The starting design is a 125-residue nanobody against a bacterial antibiotic biosynthesis monooxygenase. All structures and binding outcomes here are computed predictions, not measurements.

Target sequence: MDFQDFLRHQFAHVVIGEFKPGKFETAKKLYEEAVLTYKEGFKGAYLLQEPGTDKGISVIFWENVEDMTANHSEAYQHILQQMMPLFAQPPQTTVYELVCEIQPASTED

Starting nanobody sequence: EVQLVESGGGLVQAGGSLRLFCAASGFTISDYAIAWLRQAPGKRREWVAYIFSDDFKFYADSVRDRFTISRDNAKNTVSLQMNSLKPEDTAIYFCAAALDPFDVSSENEILYQHWGQGTQVTVSS

Predicted structure:
């Protein structure tokens, strides 16, 4: 049963992690490269860093949960192989549904 | 038919050892990150160990230095060697496969492409 048809909202793939000392900048470059491989259903990506540390949070928005797994490419896999060794511990991943989005008022549209 | 099947569970006394196996059919196990997770009675499922490649294996702190995950690509299997077992290790053990190595630390089943049925490990004191 496709539960997503009933709850048609954006979904967030959230990764919380910590990189080995001094590795956040290298990881950030690989993150940017990985996100550039995404195509179908990709809605935006945010990489957050706790200032002064190697701790971070990645939030990637997708139209459907299926898009999270459908965007695996050979290029993406090569980037992951370089990124995974940079983590000090296994990252923690959770999926959320975007249930509320509030933006500043826009005058351009 | 795509399947993951666990085996090797059983009853063992504290301090003993067991080796669990996870056999894949219908897909190539080396294309996936493979996780072992466990669920003890009355507790939520937790990851135990995972393998992305021979050089990248991760363990939960509670099992570090006691459990060893390994992969045999020729047999299309992953195994979990469990040494120095404790009553706290009593649980149903599952193997699961995800294309994205980030997803193997998640409790969200929707991020895994394949799951096994589970195998019971019971450690008596």
């Amino acid at each position: 049963m496709d539960f997503q048809d009933f709850l048609r909202h954006q979904f967030a793939h959230v990764v919380i992690g910590e990189f080995k000392p001094g590795k956040f900048e290298t990881a950030k470059k690989l993150y940017e490269e990985a996100v550039l491989t995404y195509k179908e259903g990709f809605k935006g990506a945010y990489l957050l860093q706790e200032p002064g540390t190697d701790k971070g949070i990645s939030v990637i928005f997708w139209e459907n949960v299926e898009d999270m797994t459908a965007n695996h490419s050979e290029a993406y896999q090569h980037i992951l192989q370089q990124m995974m060794p940079l983590f000090a511990q296994p990252p923690q991943t959770t999926v959320y549904e975007l249930v509320c989005e509030i933006q500043p008022a826009s005058t351009e549209d | 038919e795509v399947q993951l099947v666990e085996s090797g569970g059983g009853l063992v006394q504290a301090g003993g050892s067991l080796r669990l196996f996870c056999a894949a059919s219908g897909f190539t196990i080396s294309d996936y990150a493979i996780a072992w997770l466990r669920q003890a009675p009355g507790k939520r499922r937790e990851w135990v160990a995972y393998i992305f490649s021979d050089d990248f294996k991760f363990y939960a702190d509670s099992v570090r230095d006691r459990f060893t995950i390994s992969r045999d690509n020729a047999k299309n299997t992953v195994s979990l060697q469990m040494n120095s077992l404790k009553p706290e290790d009593t649980a149903i053990y599952f193997c699961a496969a995800a294309l994205d190595p980030f997803d193997v630390s998640s409790e969200n089943e929707i991020l895994y492409q394949h799951w096994g049925q589970g195998t019971q490990v019971t450690v008596s004191s």

Residues are numbered sequentially along each chain, not by an antibody scheme. CDR3 supplies most of the interface. Its F102 sits among target V15, L80, M83, M84, F87 and P91, while binder D100, D103, S105 and S106 make hydrogen bonds nearby. Aromatic residues from CDR2 and framework W47 cover target M84, P85 and P90.

Each mutant is made from, and compared with, the baseline, meaning the best design so far. Mutations are always in the binder.

## Mutant 1: D103Y+L111N

D103 hydrogen-bonds to target H13, and L111 rests against target V95. The D103Y+L111N form is predicted to grip the target less tightly and is dropped. It has no reliable modelled pose, so its contacts are unknown. Losing either the polar pairing or the hydrophobic contact could be responsible.

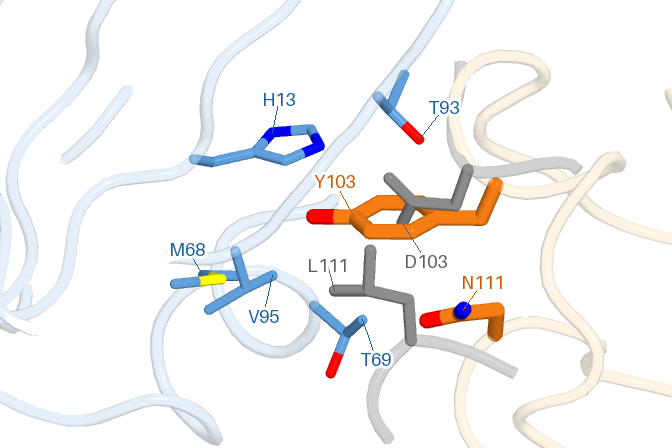
D103Y+L111N, with old side chains in gray, new ones in orange, and target H13, M68, T69, T93 and V95 in blue. Dashes in these pictures mark polar contacts in a single prediction; the text follows the consensus of the predictions, so the two can differ.

## Mutant 2: N108F

N108 only grazes target strand residues T94 and V95. The N108F variant is expected to bind about as strongly, so the baseline stands. The ring lies against both residues, and binder L111 reaches target M68, but more nonpolar contact alone seems to bring little.

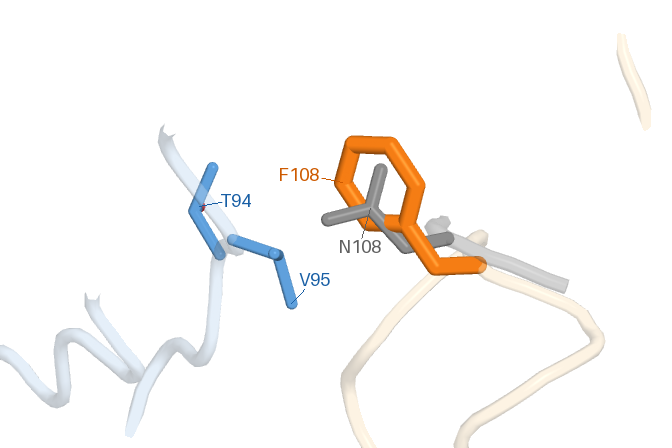
N108F beside target T94 and V95.

## Mutant 3: S106N

S106 touches target T93 and hydrogen-bonds to its backbone. Modelling suggests that the binder retains its affinity with S106N, which is not adopted. Asparagine makes no lasting contact, binder Y50 leaves target P90, and binder F52 gains target L80. The serine's bond may be dispensable, or these shifts may offset its loss.

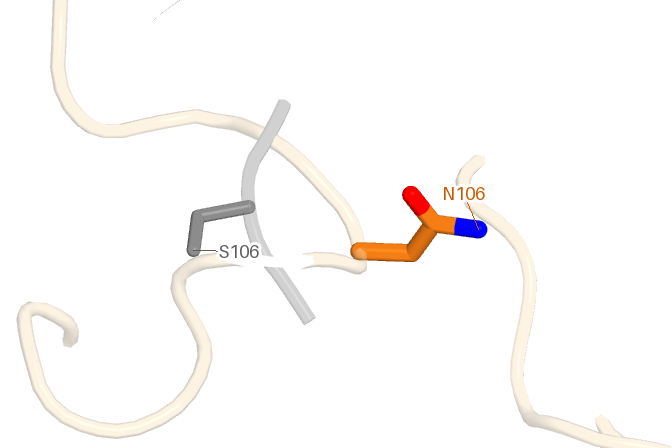
S106N, with the old binder laid onto the new pose and no target residue close enough to draw.

## Mutant 4: L99W

L99 leans on H72 in a target loop. L99W is predicted to leave binding essentially unchanged, and leucine stays. Tryptophan meets the same histidine, while binder Y50 loses target P90. The larger side chain apparently finds nothing more to hold.

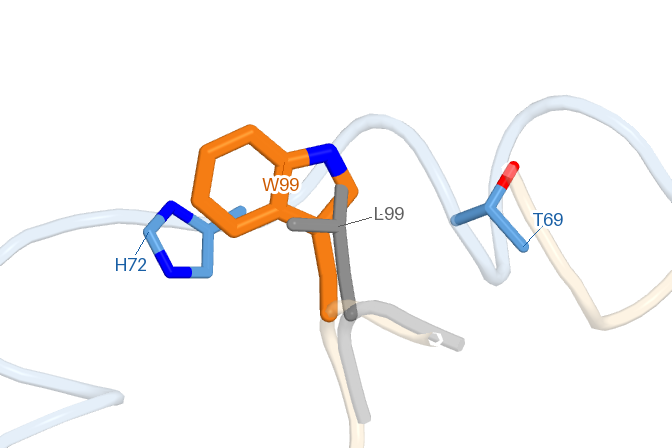
L99W near target T69 and H72.

## Mutant 5: F102L

F102 occupies the target's hydrophobic patch around L80, M84 and F87, and its backbone hydrogen-bonds to target T93. Modelled in the complex, the F102L variant appears to be a stronger binder and becomes the baseline.

Leucine keeps those interactions, although contacts with target V15, M83 and P91 drop out of this model. The contacts alone do not explain the gain. A smaller, more flexible hydrophobic side chain may fit with less strain.

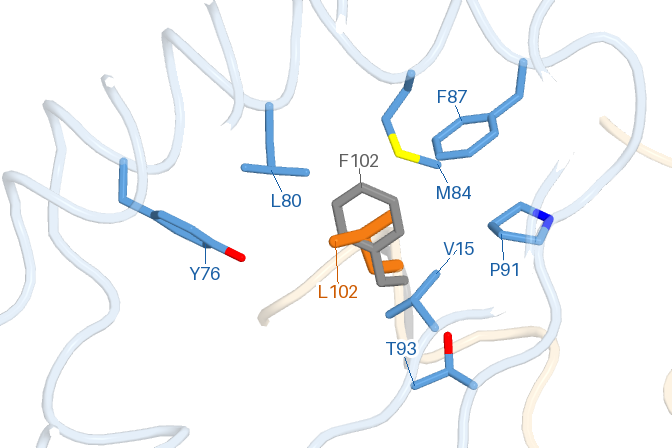
F102L among target V15, Y76, L80, M84, F87, P91 and T93.

## Mutant 6: D54E+Q113D

D54 in CDR2 has no consistent target partner, and Q113 in CDR3 brushes target T69. The D54E+Q113D form has a looser predicted grip and is discarded. Neither new side chain gains a contact, while a backbone hydrogen bond from binder L99 switches from target H72 to Q77. That hints at a shifted loop, but neither mutation can be singled out.

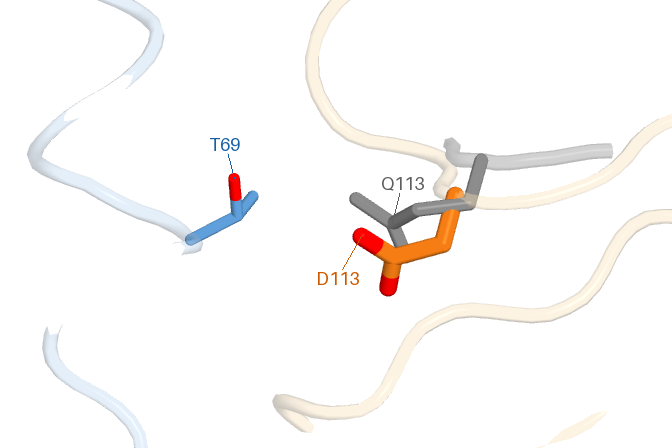
Q113D near target T69.

## Mutant 7: D100G+I110L

D100 lies against target H72 and Y76 and hydrogen-bonds to the latter, while I110 touches target V65. The D100G+I110L variant is expected to bind less strongly, and the baseline stands.

Glycine only skims H72, and L110 has no stable contact. Other contacts rearrange too, with binder L99 losing target H72 and binder P101 trading target M84 for Y76. The missing hydrogen bond and a more flexible loop are plausible causes, though I110L may contribute.

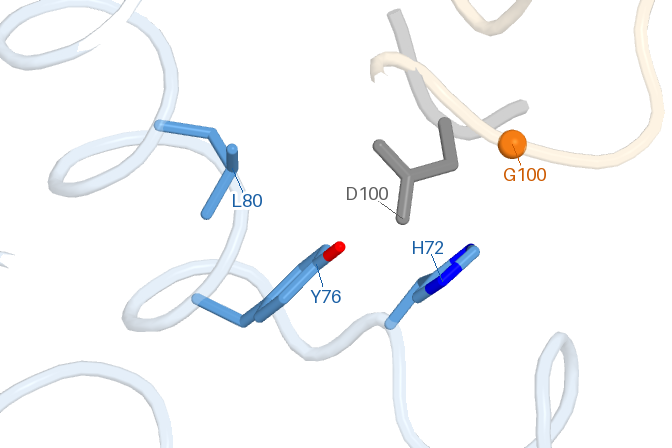
D100G near target H72, Y76 and L80.

## Mutant 8: N108Q

N108 still makes only glancing contact with target T94 and V95. Modelling suggests that the binder gains affinity with N108Q, which joins F102L in the baseline.

Glutamine settles against both residues and hydrogen-bonds to the V95 backbone. Its extra methylene probably brings the amide within reach of the strand. Phenylalanine touches the same pair without benefit, which points to the hydrogen bond as the useful addition.

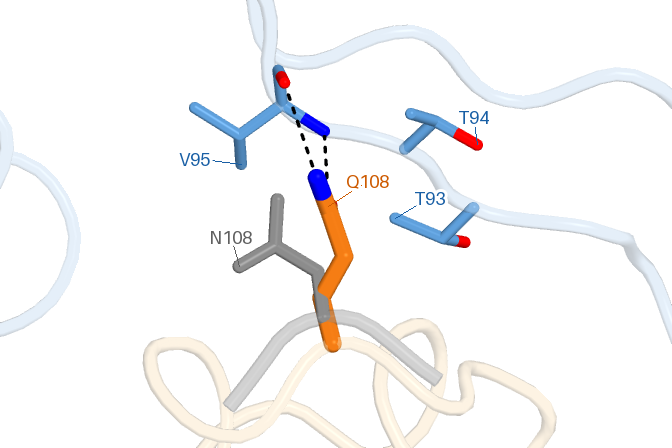
N108Q alongside target T93, T94 and V95.

## Mutant 9: D100N

D100 contacts target H72 and Y76, with a hydrogen bond to the tyrosine. D100N is predicted to leave binding about the same and is not kept. Asparagine preserves the bond but loses the close packing, suggesting that hydrogen bonding matters more here than negative charge.

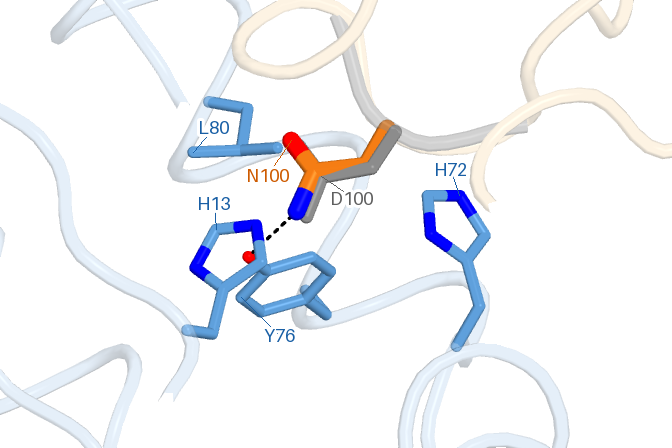
D100N with target H13, H72, Y76 and L80.

## Mutant 10: S105T+I110F

S105 hydrogen-bonds to the backbone of target P91, and I110 has no persistent contact in this baseline. The modelled S105T+I110F variant appears to bind more strongly, and both mutations are carried forward.

Threonine keeps the serine's bond, while F110 spans target V65 in a helix and V95 in a strand. A ring bridging two valines is a plausible source of the gain, but neither mutation is tested alone.

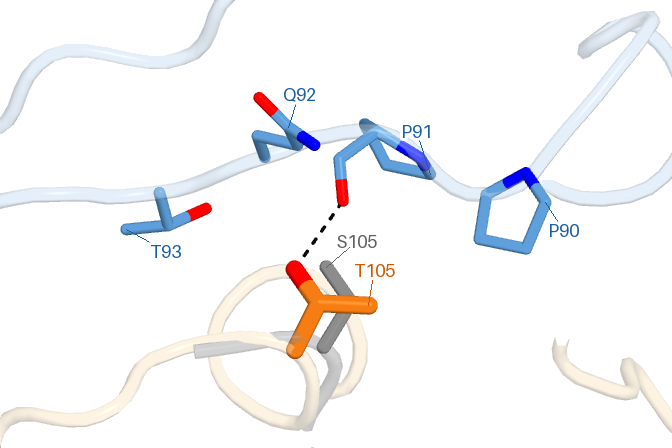
S105T beside target P90, P91, Q92 and T93.

## Mutant 11: E109R

E109 lies in CDR3 without a regular target partner. The E109R form is predicted to grip about as tightly, so glutamate stays. Arginine finds no partner either, which probably explains why reversing the charge matters so little.

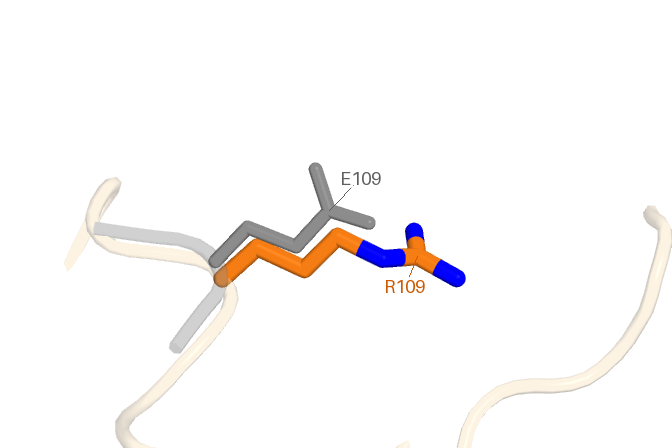
E109R, with no target residue close enough to draw.

## Mutant 12: F58Y

F58 in CDR2 rests on target P90. The F58Y variant is expected to bind about as strongly and is not adopted. Tyrosine keeps that contact, and binder Y50 also meets P90. Either ring seems to offer the flat face that suits a proline.

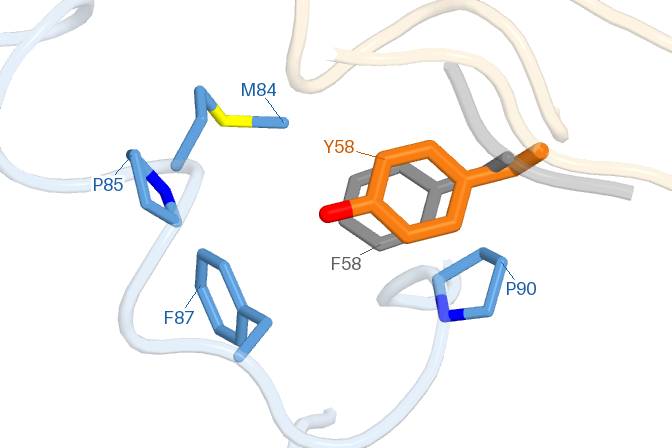
F58Y near target M84, P85, F87 and P90.

## Mutant 13: K57P+A98T

Neither K57 in CDR2 nor A98 in CDR3 is in sustained contact with the target. Modelling suggests that the binder loses affinity with K57P+A98T, so both are dropped. The new residues also stay out of contact, and binder D100 gains packing against target H72, which does not explain the loss. Proline's restricted backbone or threonine's branching might disturb the loops.

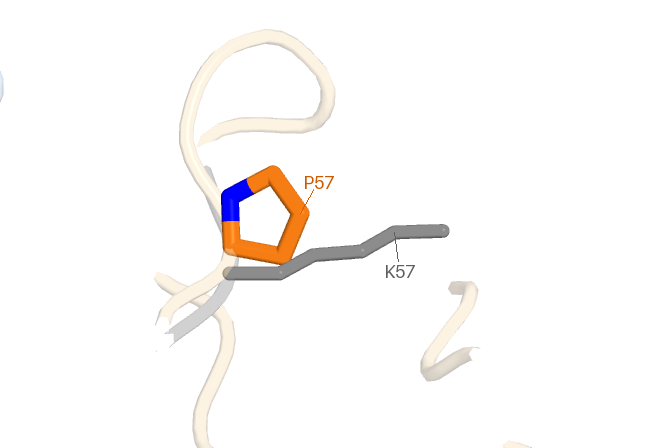
K57P, with no target residue near enough to show.

## Mutant 14: D100L

D100 sits against target Y76 and hydrogen-bonds to it. D100L is predicted to weaken binding, and aspartate stays.

Leucine touches target M68, T69 and Y76 but cannot make the bond. Binder F56 and F58 gain target M84 and Q89 respectively, while binder L102 loses target L80. Taken with the glycine and asparagine variants, this suggests that extra nonpolar contact cannot replace the bond to Y76.

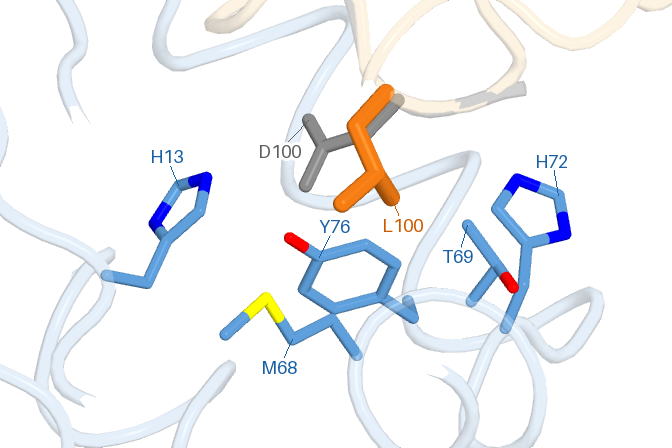
D100L among target H13, M68, T69, H72 and Y76.

## Mutant 15: S53T+F58Y

S53 hydrogen-bonds to target Q77 and Q81, and F58 covers target P90. In the modelled complex, S53T+F58Y seems no different as a binder, and the baseline stands. T53 keeps only the Q81 bond, Y58 touches target Q89 as well as P90, and binder Y50 gains P90. The gains and the loss may cancel, or each may matter little.

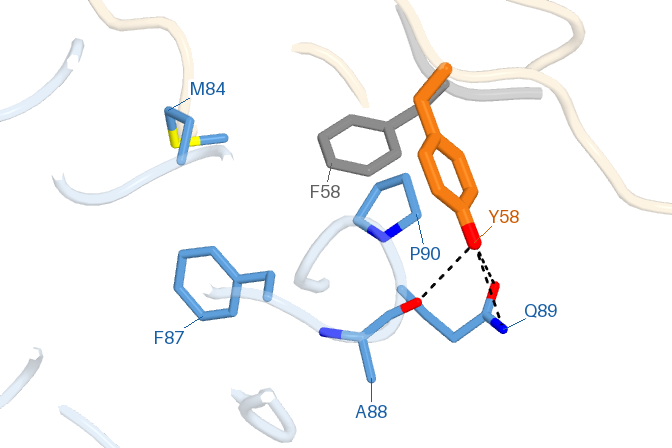
F58Y with target M84, F87, A88, Q89 and P90.

## Mutant 16: F52L

F52 lies across target helix residues Q81 and M84. The F52L form is predicted to hold the target about as tightly and is not kept. Leucine retains only M84, while binder F58 gains target Q89 and binder D100 gains target H72. An aromatic ring does not appear essential here.

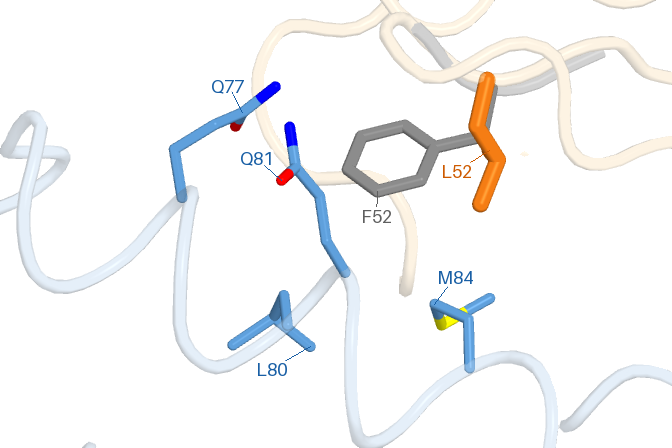
F52L beside target Q77, L80, Q81 and M84.

## The resulting design

The best design carries F102L+S105T+N108Q+I110F, all in CDR3. Its predicted binding is far better than that of the starting design, and its interface is modelled with confidence.

Final sequence: EVQLVESGGGLVQAGGSLRLFCAASGFTISDYAIAWLRQAPGKRREWVAYIFSDDFKFYADSVRDRFTISRDNAKNTVSLQMNSLKPEDTAIYFCAAALDPLDVTSEQEFLYQHWGQGTQVTVSS

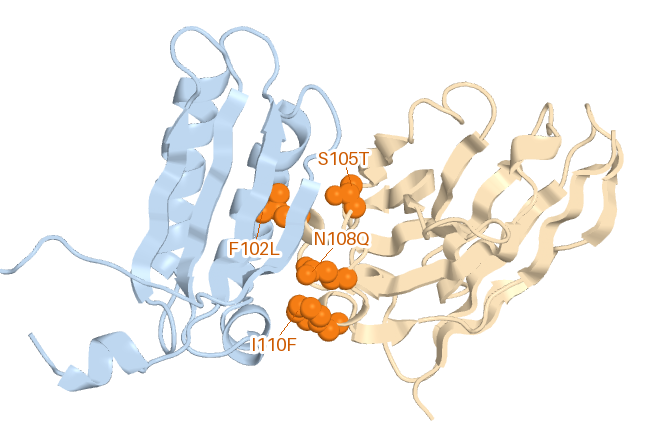
The whole final complex, with the target in pale blue, the binder in pale orange and the F102L+S105T+N108Q+I110F side chains as orange spheres.

## What this target wants

The predictions favor a hydrophobic center, with binder P101 and L102 against target L80 and M84, and L102 also reaching V15 and F87 in the final model. Leucine is preferred to phenylalanine at 102. Beside this center, binder T105, S106 and Q108 hydrogen-bond to the target backbone at P91, T93 and V95 respectively. Position 108 favors a polar side chain with glutamine's reach, whereas 106 tolerates asparagine.

Binder position 100 favors a hydrogen-bonding partner for target Y76, either aspartate or asparagine. F110, covering target V65 and V95, is favored together with T105. In CDR2, phenylalanine or tyrosine at 58 suits target P90, and phenylalanine or leucine at 52 suits target M84.

The predictions argue against D100L and against the pairs D100G+I110L, D103Y+L111N, D54E+Q113D and K57P+A98T, whose individual effects remain unresolved. Larger rings at binder positions 99 and 108, or a reversed charge at 109, bring no predicted benefit.